A helical minibinder against dihydrolipoyl dehydrogenase

The site on this Eubacteriales dihydrolipoyl dehydrogenase posed a problem of polar recognition. It spanned helices, strands and loops rich in carboxylates and threonines, with only scattered nonpolar side chains. Covering such a surface strips water from polar groups, which then need new partners. Every structure and binding outcome described here was computed, and none was measured.

Target sequence: MDNFKAVYKILTQLEKDMDLPHPQIEKIDHTALGVSENRWMCYMEMMEDCGYIKGASIMTDITGEKTCDCTNIQITLKGLEYLQENSIMRKLFYAARDIKSVTPGI

Starting binder, 93 residues: SEEAEIKWQLQKAIMQIIRRIINLLAQFYKTKAEGGKNAKKIMKQLIEAIKKELKELERVVKEYKKKFPKNSLYKKYLRLYKRQLRKAEILLQ

Predicted starting complex, target first:
Amino acid sequence: MDNFKAVYKILTQLEKDMDLPHPQIEKIDHTALGVSENRWMCYMEMMEDCGYIKGASIMTDITGEKTCDCTNIQITLKGLEYLQENSIMRKLFYAARDIKSVTPGI
Amino acid sequence: SEEAEIKWQLQKAIMQIIRRIINLLAQFYKTKAEGGKNAKKIMKQLIEAIKKELKELERVVKEYKKKFPKNSLYKKYLRLYKRQLRKAEILLQ
């Protein structure tokens, strides 16, 4: 799976979950994304480090194994801006491709 | 919905138990590293506390899996901390 497609999918789901009292964590876990647990943990860490999400309470035990307590995870304003920018770029990309395939030179 | 709230409460309970287990394991290894005349006694007490928490974790994980069988994440966490207990028990011998 494309790394940014996975990140976009996580953030989109968290944005949808803003209308709910709790995030639907099972919709964004490694099983839902079809990726390894380690890769999923990397996505969660990177998104929190970049400020796209908060409340991904990642616990590292003494052996270095990581566990995400994501029960209170939330998208941030920066994450919402990311979704808006990437949604616009996706729309522009597909619009440009359609013009080239149907009406070149517009 | 009521099902979504039950799911979240089970997820939260699971993570709270895991947090306690991680803290107990940290105390176990800290006690081992510092040593002292009471170290083995304290380590034994910590092992028993971890066993108690793992019993509760297993109960809640089984309840979660019964209601939401498609997800395997919490069963993997249960196996992880059972393995950590075994390692700690070996070090106590």

In the starting model, the binder's first helix ran past target His22, Glu26, Met59 and Asp69, while its third helix faced target Glu37 and the stretch from Thr63 to Cys68. A script chose the substitutions, and each design was built on and compared with the current lead, initially the starting binder.

Design 1. M15P replaced a first-helix methionine that lay against target Asp69. Binding-wise, the variant was predicted to be severely impaired, and no reliable complex emerged. Proline lacks the amide hydrogen that a helix needs and tends to kink it, so the damage probably extended beyond one contact to the whole binding helix.

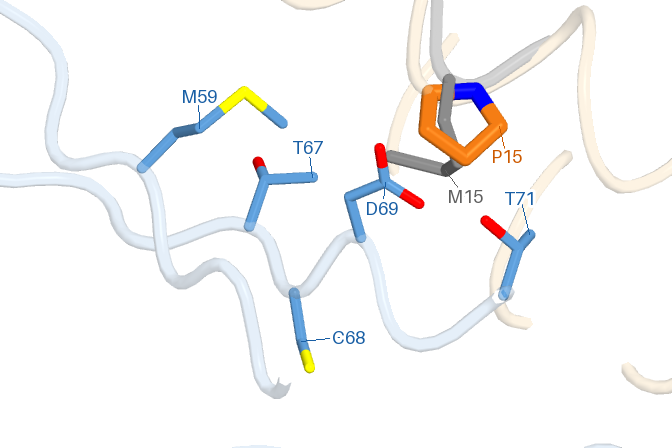
M15P overlaid on the earlier pose near target Met59, Thr67 and Asp69, with the old side chain gray, the new one orange and target residues blue. Each close-up shows one of several predicted models, with close polar atoms joined by dashes; the discussion ignores those that don't recur across predictions.

Design 2. Y77F removed the hydroxyl from a third-helix tyrosine that rested on target Thr67 and hydrogen-bonded to the backbone of Cys68. This form of the binder was predicted to grip the target far less tightly, and its position became uncertain. Since phenylalanine keeps the ring, the likely loss was the hydrogen bond, which may have held the helix in register with the target strand.

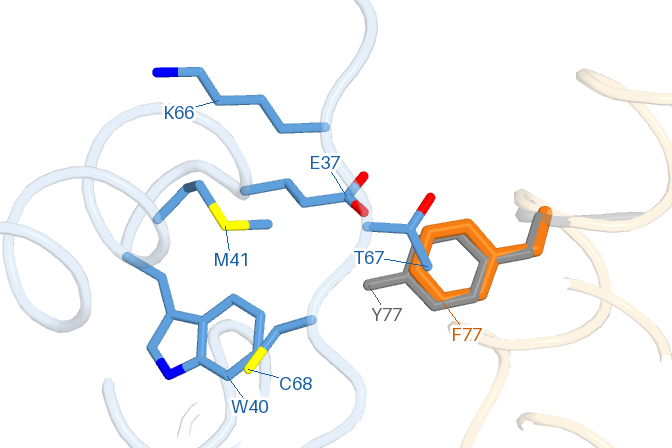
Y77F overlaid on the earlier pose, with target Trp40, Thr67 and Cys68.

Design 3. K7A shortened a first-helix lysine that lay along target Glu26 and formed a salt bridge with it. The substitution tended to leave predicted binding alone, and it was not carried forward. Ala7 only grazed Glu26, while binder Phe68 gained contact with that glutamate. The new contact may have compensated, or the salt bridge may have been worth little in competition with water.

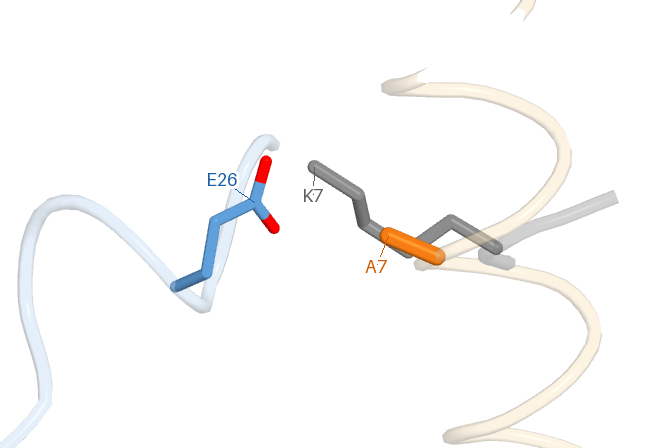
K7A beside target Glu26.

Design 4. E5A removed a carboxylate, near the start of the first helix, that hydrogen-bonded to target His22. The computed consequence was greatly weakened binding, with no dependable placement of the binder. Alanine suits a helix well, so the more plausible cause was the loss of a polar anchor to the histidine's loop.

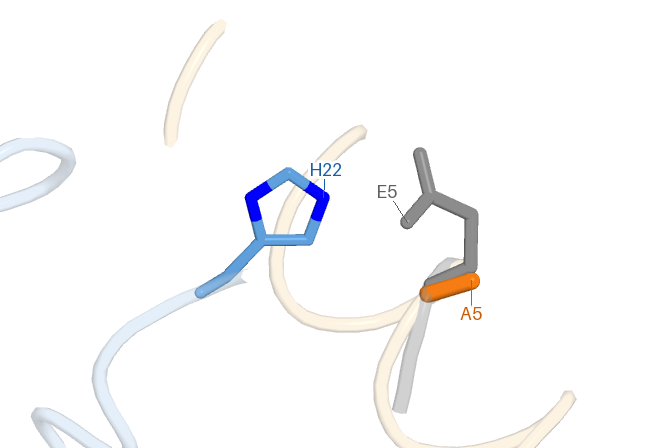
E5A overlaid on the earlier pose beside target His22.

Design 5. Y64W and Y81W enlarged two binder tyrosines. Tyr64, in the second helix, had only brushed target Glu26, whereas Tyr81, in the third, had hydrogen-bonded to Thr67. With both substitutions, the binder likely ranked far below the current lead, and the model could not settle on a complex. Losing the Tyr81 hydroxyl or crowding by either indole could have been responsible.

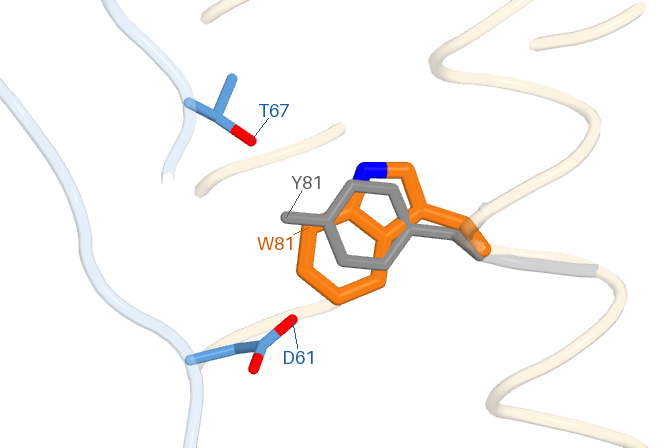
Y81W overlaid on the earlier pose, with target Asp61 and Thr67.

Design 6. E5P, I18D and L73I came together. In the first helix, Glu5 had hydrogen-bonded to target His22 and Ile18 had lightly touched Met59 and Thr67; in the third, Leu73 had rested on His30 and Glu37. In predicted binding, the variant was badly impaired, and it had no trustworthy pose. Removing Glu5 had already been costly in design 4, and Asp18 probably brought an unpaired charge into a nonpolar position. The effect of Ile73 could not be separated from these.

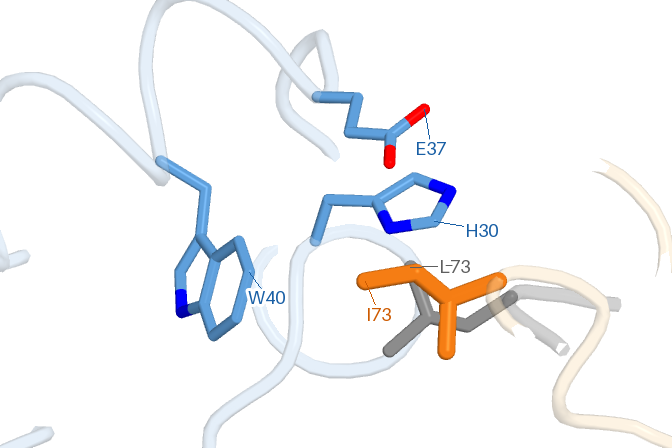
L73I overlaid on the earlier pose among target His30, Glu37 and Trp40.

Design 7. W8H and K12L altered neighboring turns of the first helix. Trp8 had lain against target His22 and Thr71 and hydrogen-bonded to the Thr71 backbone, while Lys12 had just reached Thr71. This form was expected to hold the target much less tightly, and it could not be placed with confidence. Histidine may have been too small to cover both residues and reach the backbone, although Leu12 could have shared the blame.

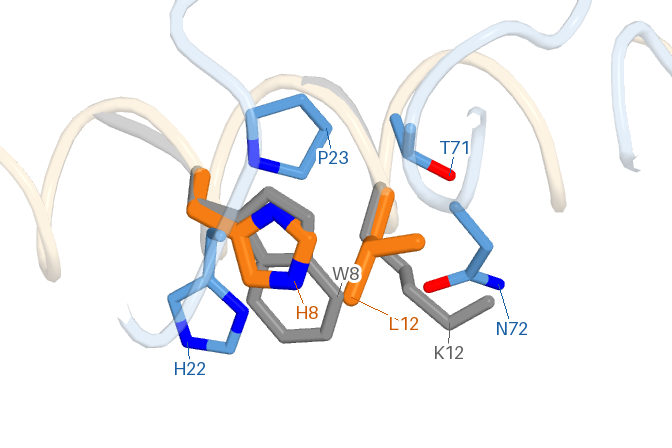
W8H and K12L overlaid on the earlier pose near target His22, Pro23, Thr71 and Asn72.

Design 8. Q11L, I18L and R19Y all fell in the first helix. Gln11 had skimmed target Ile25, Glu26 and Thr71, and Ile18 had skimmed Met59 and Thr67. Arg19 had lain on Met59 and formed a salt bridge with Asp69. The combination sharply worsened predicted binding and left the pose unresolved. Tyrosine could not replace the arginine's charge, which was a plausible cause, though not an isolated one.

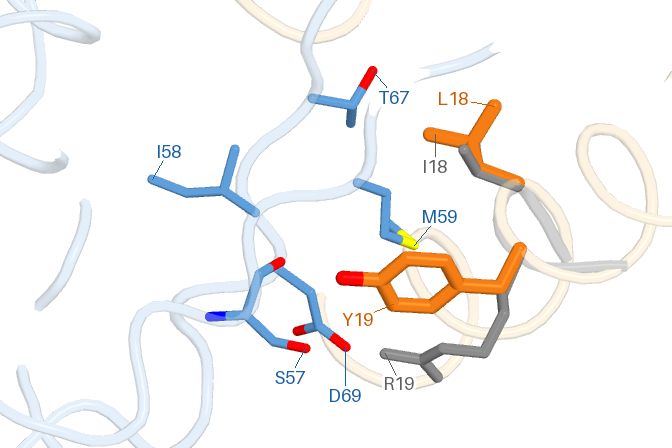
R19Y and I18L overlaid on the earlier pose, with target Ser57, Met59, Thr67 and Asp69.

Design 9. L73W put a large aromatic ring in place of the third-helix leucine that touched target His30 and Glu37. The predicted consequence was greatly strengthened binding, and this became the current lead. Trp73 lay against target Ile25, Glu26 and Asp29. Binder Gln11 now contacted Ile25 and hydrogen-bonded to Glu26, and binder Asn71 also met Glu26. Asn71 lost its hydrogen bond to Asp29, and binder Lys76 lost its salt bridge to Glu37. The broad indole probably made use of nonpolar surface around Ile25, outweighing those polar losses.

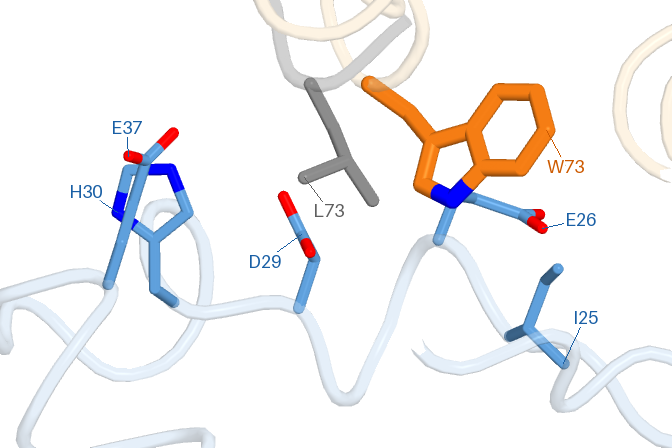
L73W with target Ile25, Glu26, Asp29, His30 and Glu37.

Design 10. R19Y and Y81I were made on the Trp73 background. Arg19 had hydrogen-bonded to target Ser57, covered Met59 and paired with Asp69, while Tyr81 had hydrogen-bonded to Thr67. With these substitutions, the binder was predicted to rank well below the current lead, and no convincing complex formed. Each removed a polar link to the target's strands. Both positions had now figured in repeated setbacks, but neither had been changed alone.

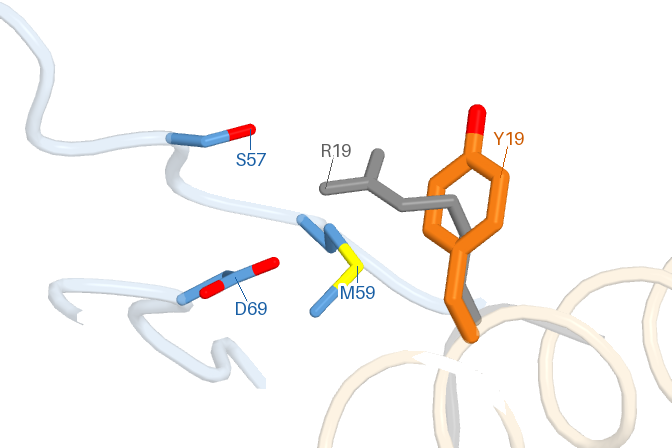
R19Y overlaid on the earlier pose beside target Ser57, Met59 and Asp69.

Design 11. Q11N shortened the binder glutamine that touched target Ile25 and hydrogen-bonded to Glu26, and M15Y replaced the methionine lying on Thr67 and Asp69. Modelled binding was heavily impaired, with the binder's placement left in doubt. Asparagine may have fallen short of Glu26, or the rigid tyrosine ring may not have fitted where a flexible methionine had.

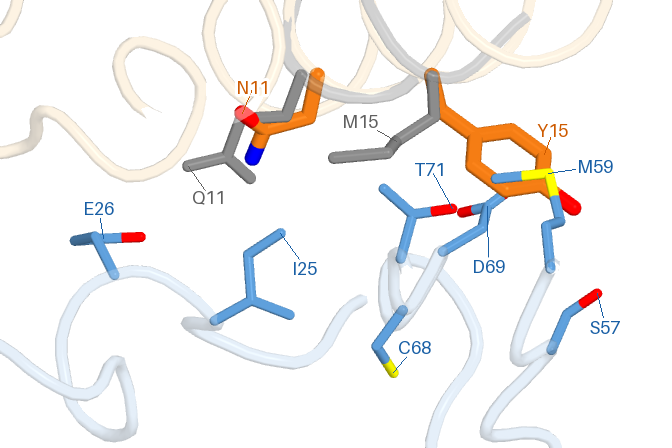
M15Y and Q11N overlaid on the earlier pose near target Ile25, Glu26, Met59 and Asp69.

Design 12. Q45E added a negative charge at a second-helix position with no persistent target contact. This form was predicted to grip the target about as tightly as the current lead, and it was not kept. Glu45 also stayed out of the interface, presumably too far from the target's carboxylates for repulsion to matter.

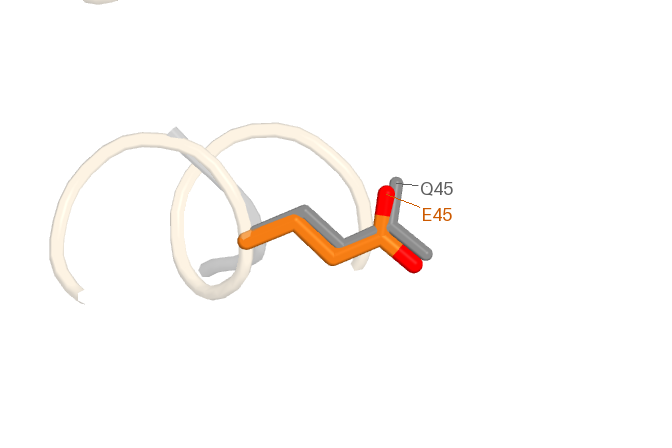
Q45E, with no target residue close enough to be drawn.

Design 13. W73L, K76T and L80K reworked the third helix. Trp73 had covered target Ile25, Glu26 and Asp29. Lys76 had paired with Asp29 and touched His30 and Glu37, and Leu80 had leaned on Glu65. The set improved predicted binding and became the current lead. Lys80 kept the Glu65 contact, formed a salt bridge with Glu37, and hydrogen-bonded to Thr67 and the Lys66 backbone. Leu73 met Asp29 and Trp40, and Thr76 met Glu37. Elsewhere on the binder, Asn71 regained its bond to Asp29 and Gln84 touched Thr63, while Gln11 lost its hold on Ile25 and Glu26. An amine plausibly suited this acidic patch better than leucine, but the gain belonged to the whole set. Evidently tryptophan was not required at position 73 in this setting.

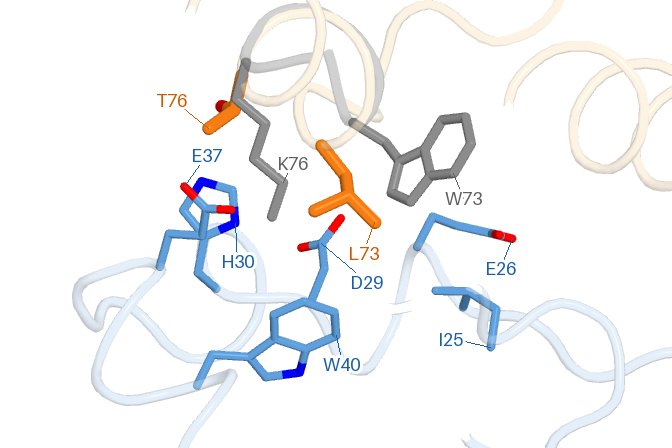
W73L and K76T among target Ile25, Glu26, Asp29, Glu37 and Trp40.

Design 14. K7A, K37G and K75A removed three binder lysines. Lys7 had formed a salt bridge with target Glu26, whereas Lys37, in a loop, and Lys75, in the third helix, had no lasting target contact. The computed consequence was much weaker binding, without a credible pose. K7A alone had been tolerated on the starting binder, so the contacts did not readily explain this. Reduced positive charge, a looser loop or the changed background might have contributed.

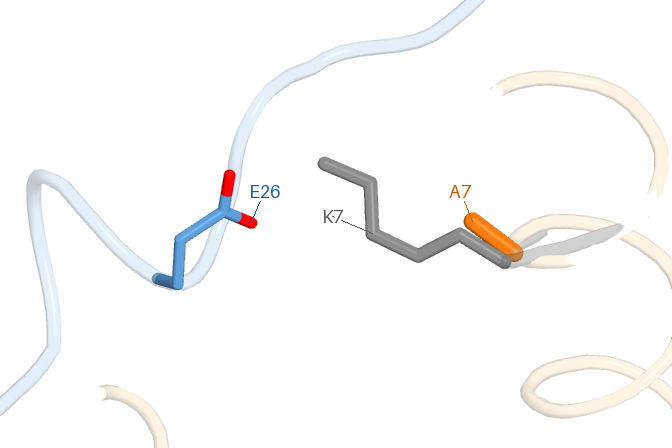
K7A overlaid on the earlier pose beside target Glu26.

Design 15. W8Q replaced the first-helix tryptophan that touched target His22 and bonded to the Thr71 backbone. K80S shortened the third-helix lysine that reached Glu37, Glu65, Lys66 and Thr67. With the pair, the binder likely ranked far beneath the current lead, and its docking was uncertain. Glutamine lacks the indole's flat surface, and serine lacks lysine's reach and charge, so either end of the interface could have given way.

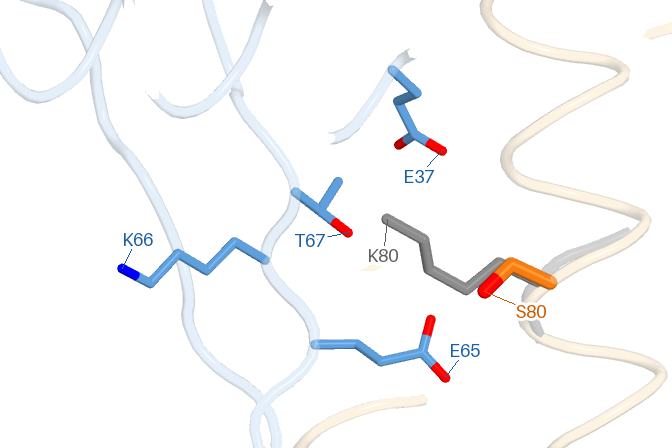
K80S overlaid on the earlier pose, with target Glu37, Glu65, Lys66 and Thr67.

Design 16. K12R changed a first-helix lysine that now rested on target Thr71, and L85K changed a third-helix leucine with no regular target contact. Binding-wise, the variant was predicted to be improved, and it became the current lead. Arg12 only grazed Thr71, and Lys85 remained off the interface. Binder Gln11 and Leu73 gained contact with target Ile25, and Met15 with Thr67. Binder Asn71 and Ser72 lost hydrogen bonds to Asp29 and Thr31, respectively, and Arg19 lost its packing against Asp69 but kept the salt bridge. The substituted residues' own contacts did not explain the gain; added positive charge or a small shift in seating might have.

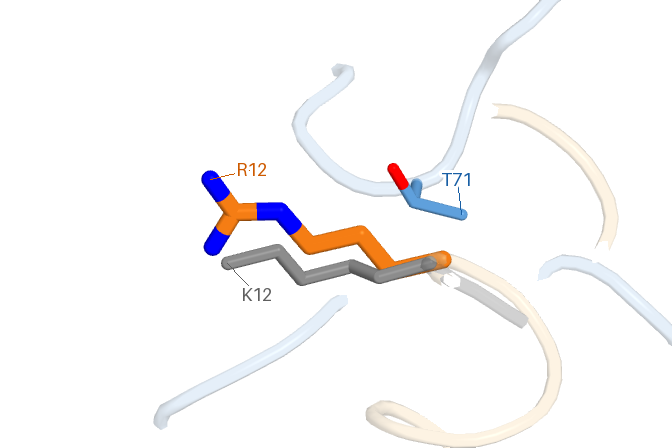
K12R beside target Thr71.

Design 16 was the best overall and was predicted to bind far better than the starting binder, with a confidently modelled interface. It carried K12R, K76T, L80K and L85K, and position 73 had returned to leucine.

Final binder: SEEAEIKWQLQRAIMQIIRRIINLLAQFYKTKAEGGKNAKKIMKQLIEAIKKELKELERVVKEYKKKFPKNSLYKTYLRKYKRQKRKAEILLQ

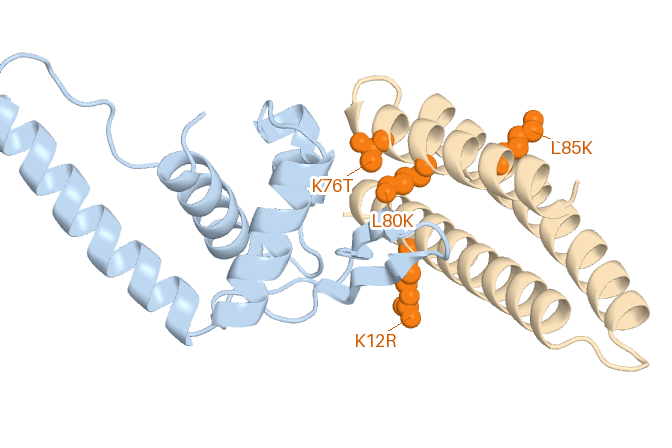
The whole final complex, with the target pale blue, the binder pale orange and side chains that differ from the start as orange spheres.

For this target, the predictions favored a first helix with mixed chemistry. Binder Glu5 hydrogen-bonded to target His22, and the large ring of Trp8 covered His22 and Thr71 while bonding to the Thr71 backbone. Flexible Met15 lay on Thr67 and Asp69, Arg19 paired with Asp69, and Ile22 rested on Met59 and Asp61. Of these, only Glu5 was tested alone by a substitution unlikely to disturb the helix.

On the third helix, the predictions favored long, positively charged side chains facing the target's carboxylates. In the final model, binder Arg79 paired with target Glu37, Lys80 with Glu65, Arg83 with both, and Lys87 with Asp61 and Glu65. Nonpolar contact came from Leu73 near target Ile25, where tryptophan had also served well, and from Leu91 on Ile62. The Tyr77 hydroxyl appeared important in the starting binder, although it was not among the final model's main contacts.

The predictions argued against proline within the first helix and against removing the Glu5 carboxylate or the Tyr77 hydroxyl. Less certainly, because those substitutions came in groups, they argued against shrinking Trp8 or Lys80, replacing Arg19 or Tyr81, and removing several lysines at once from a binder facing so acidic a surface.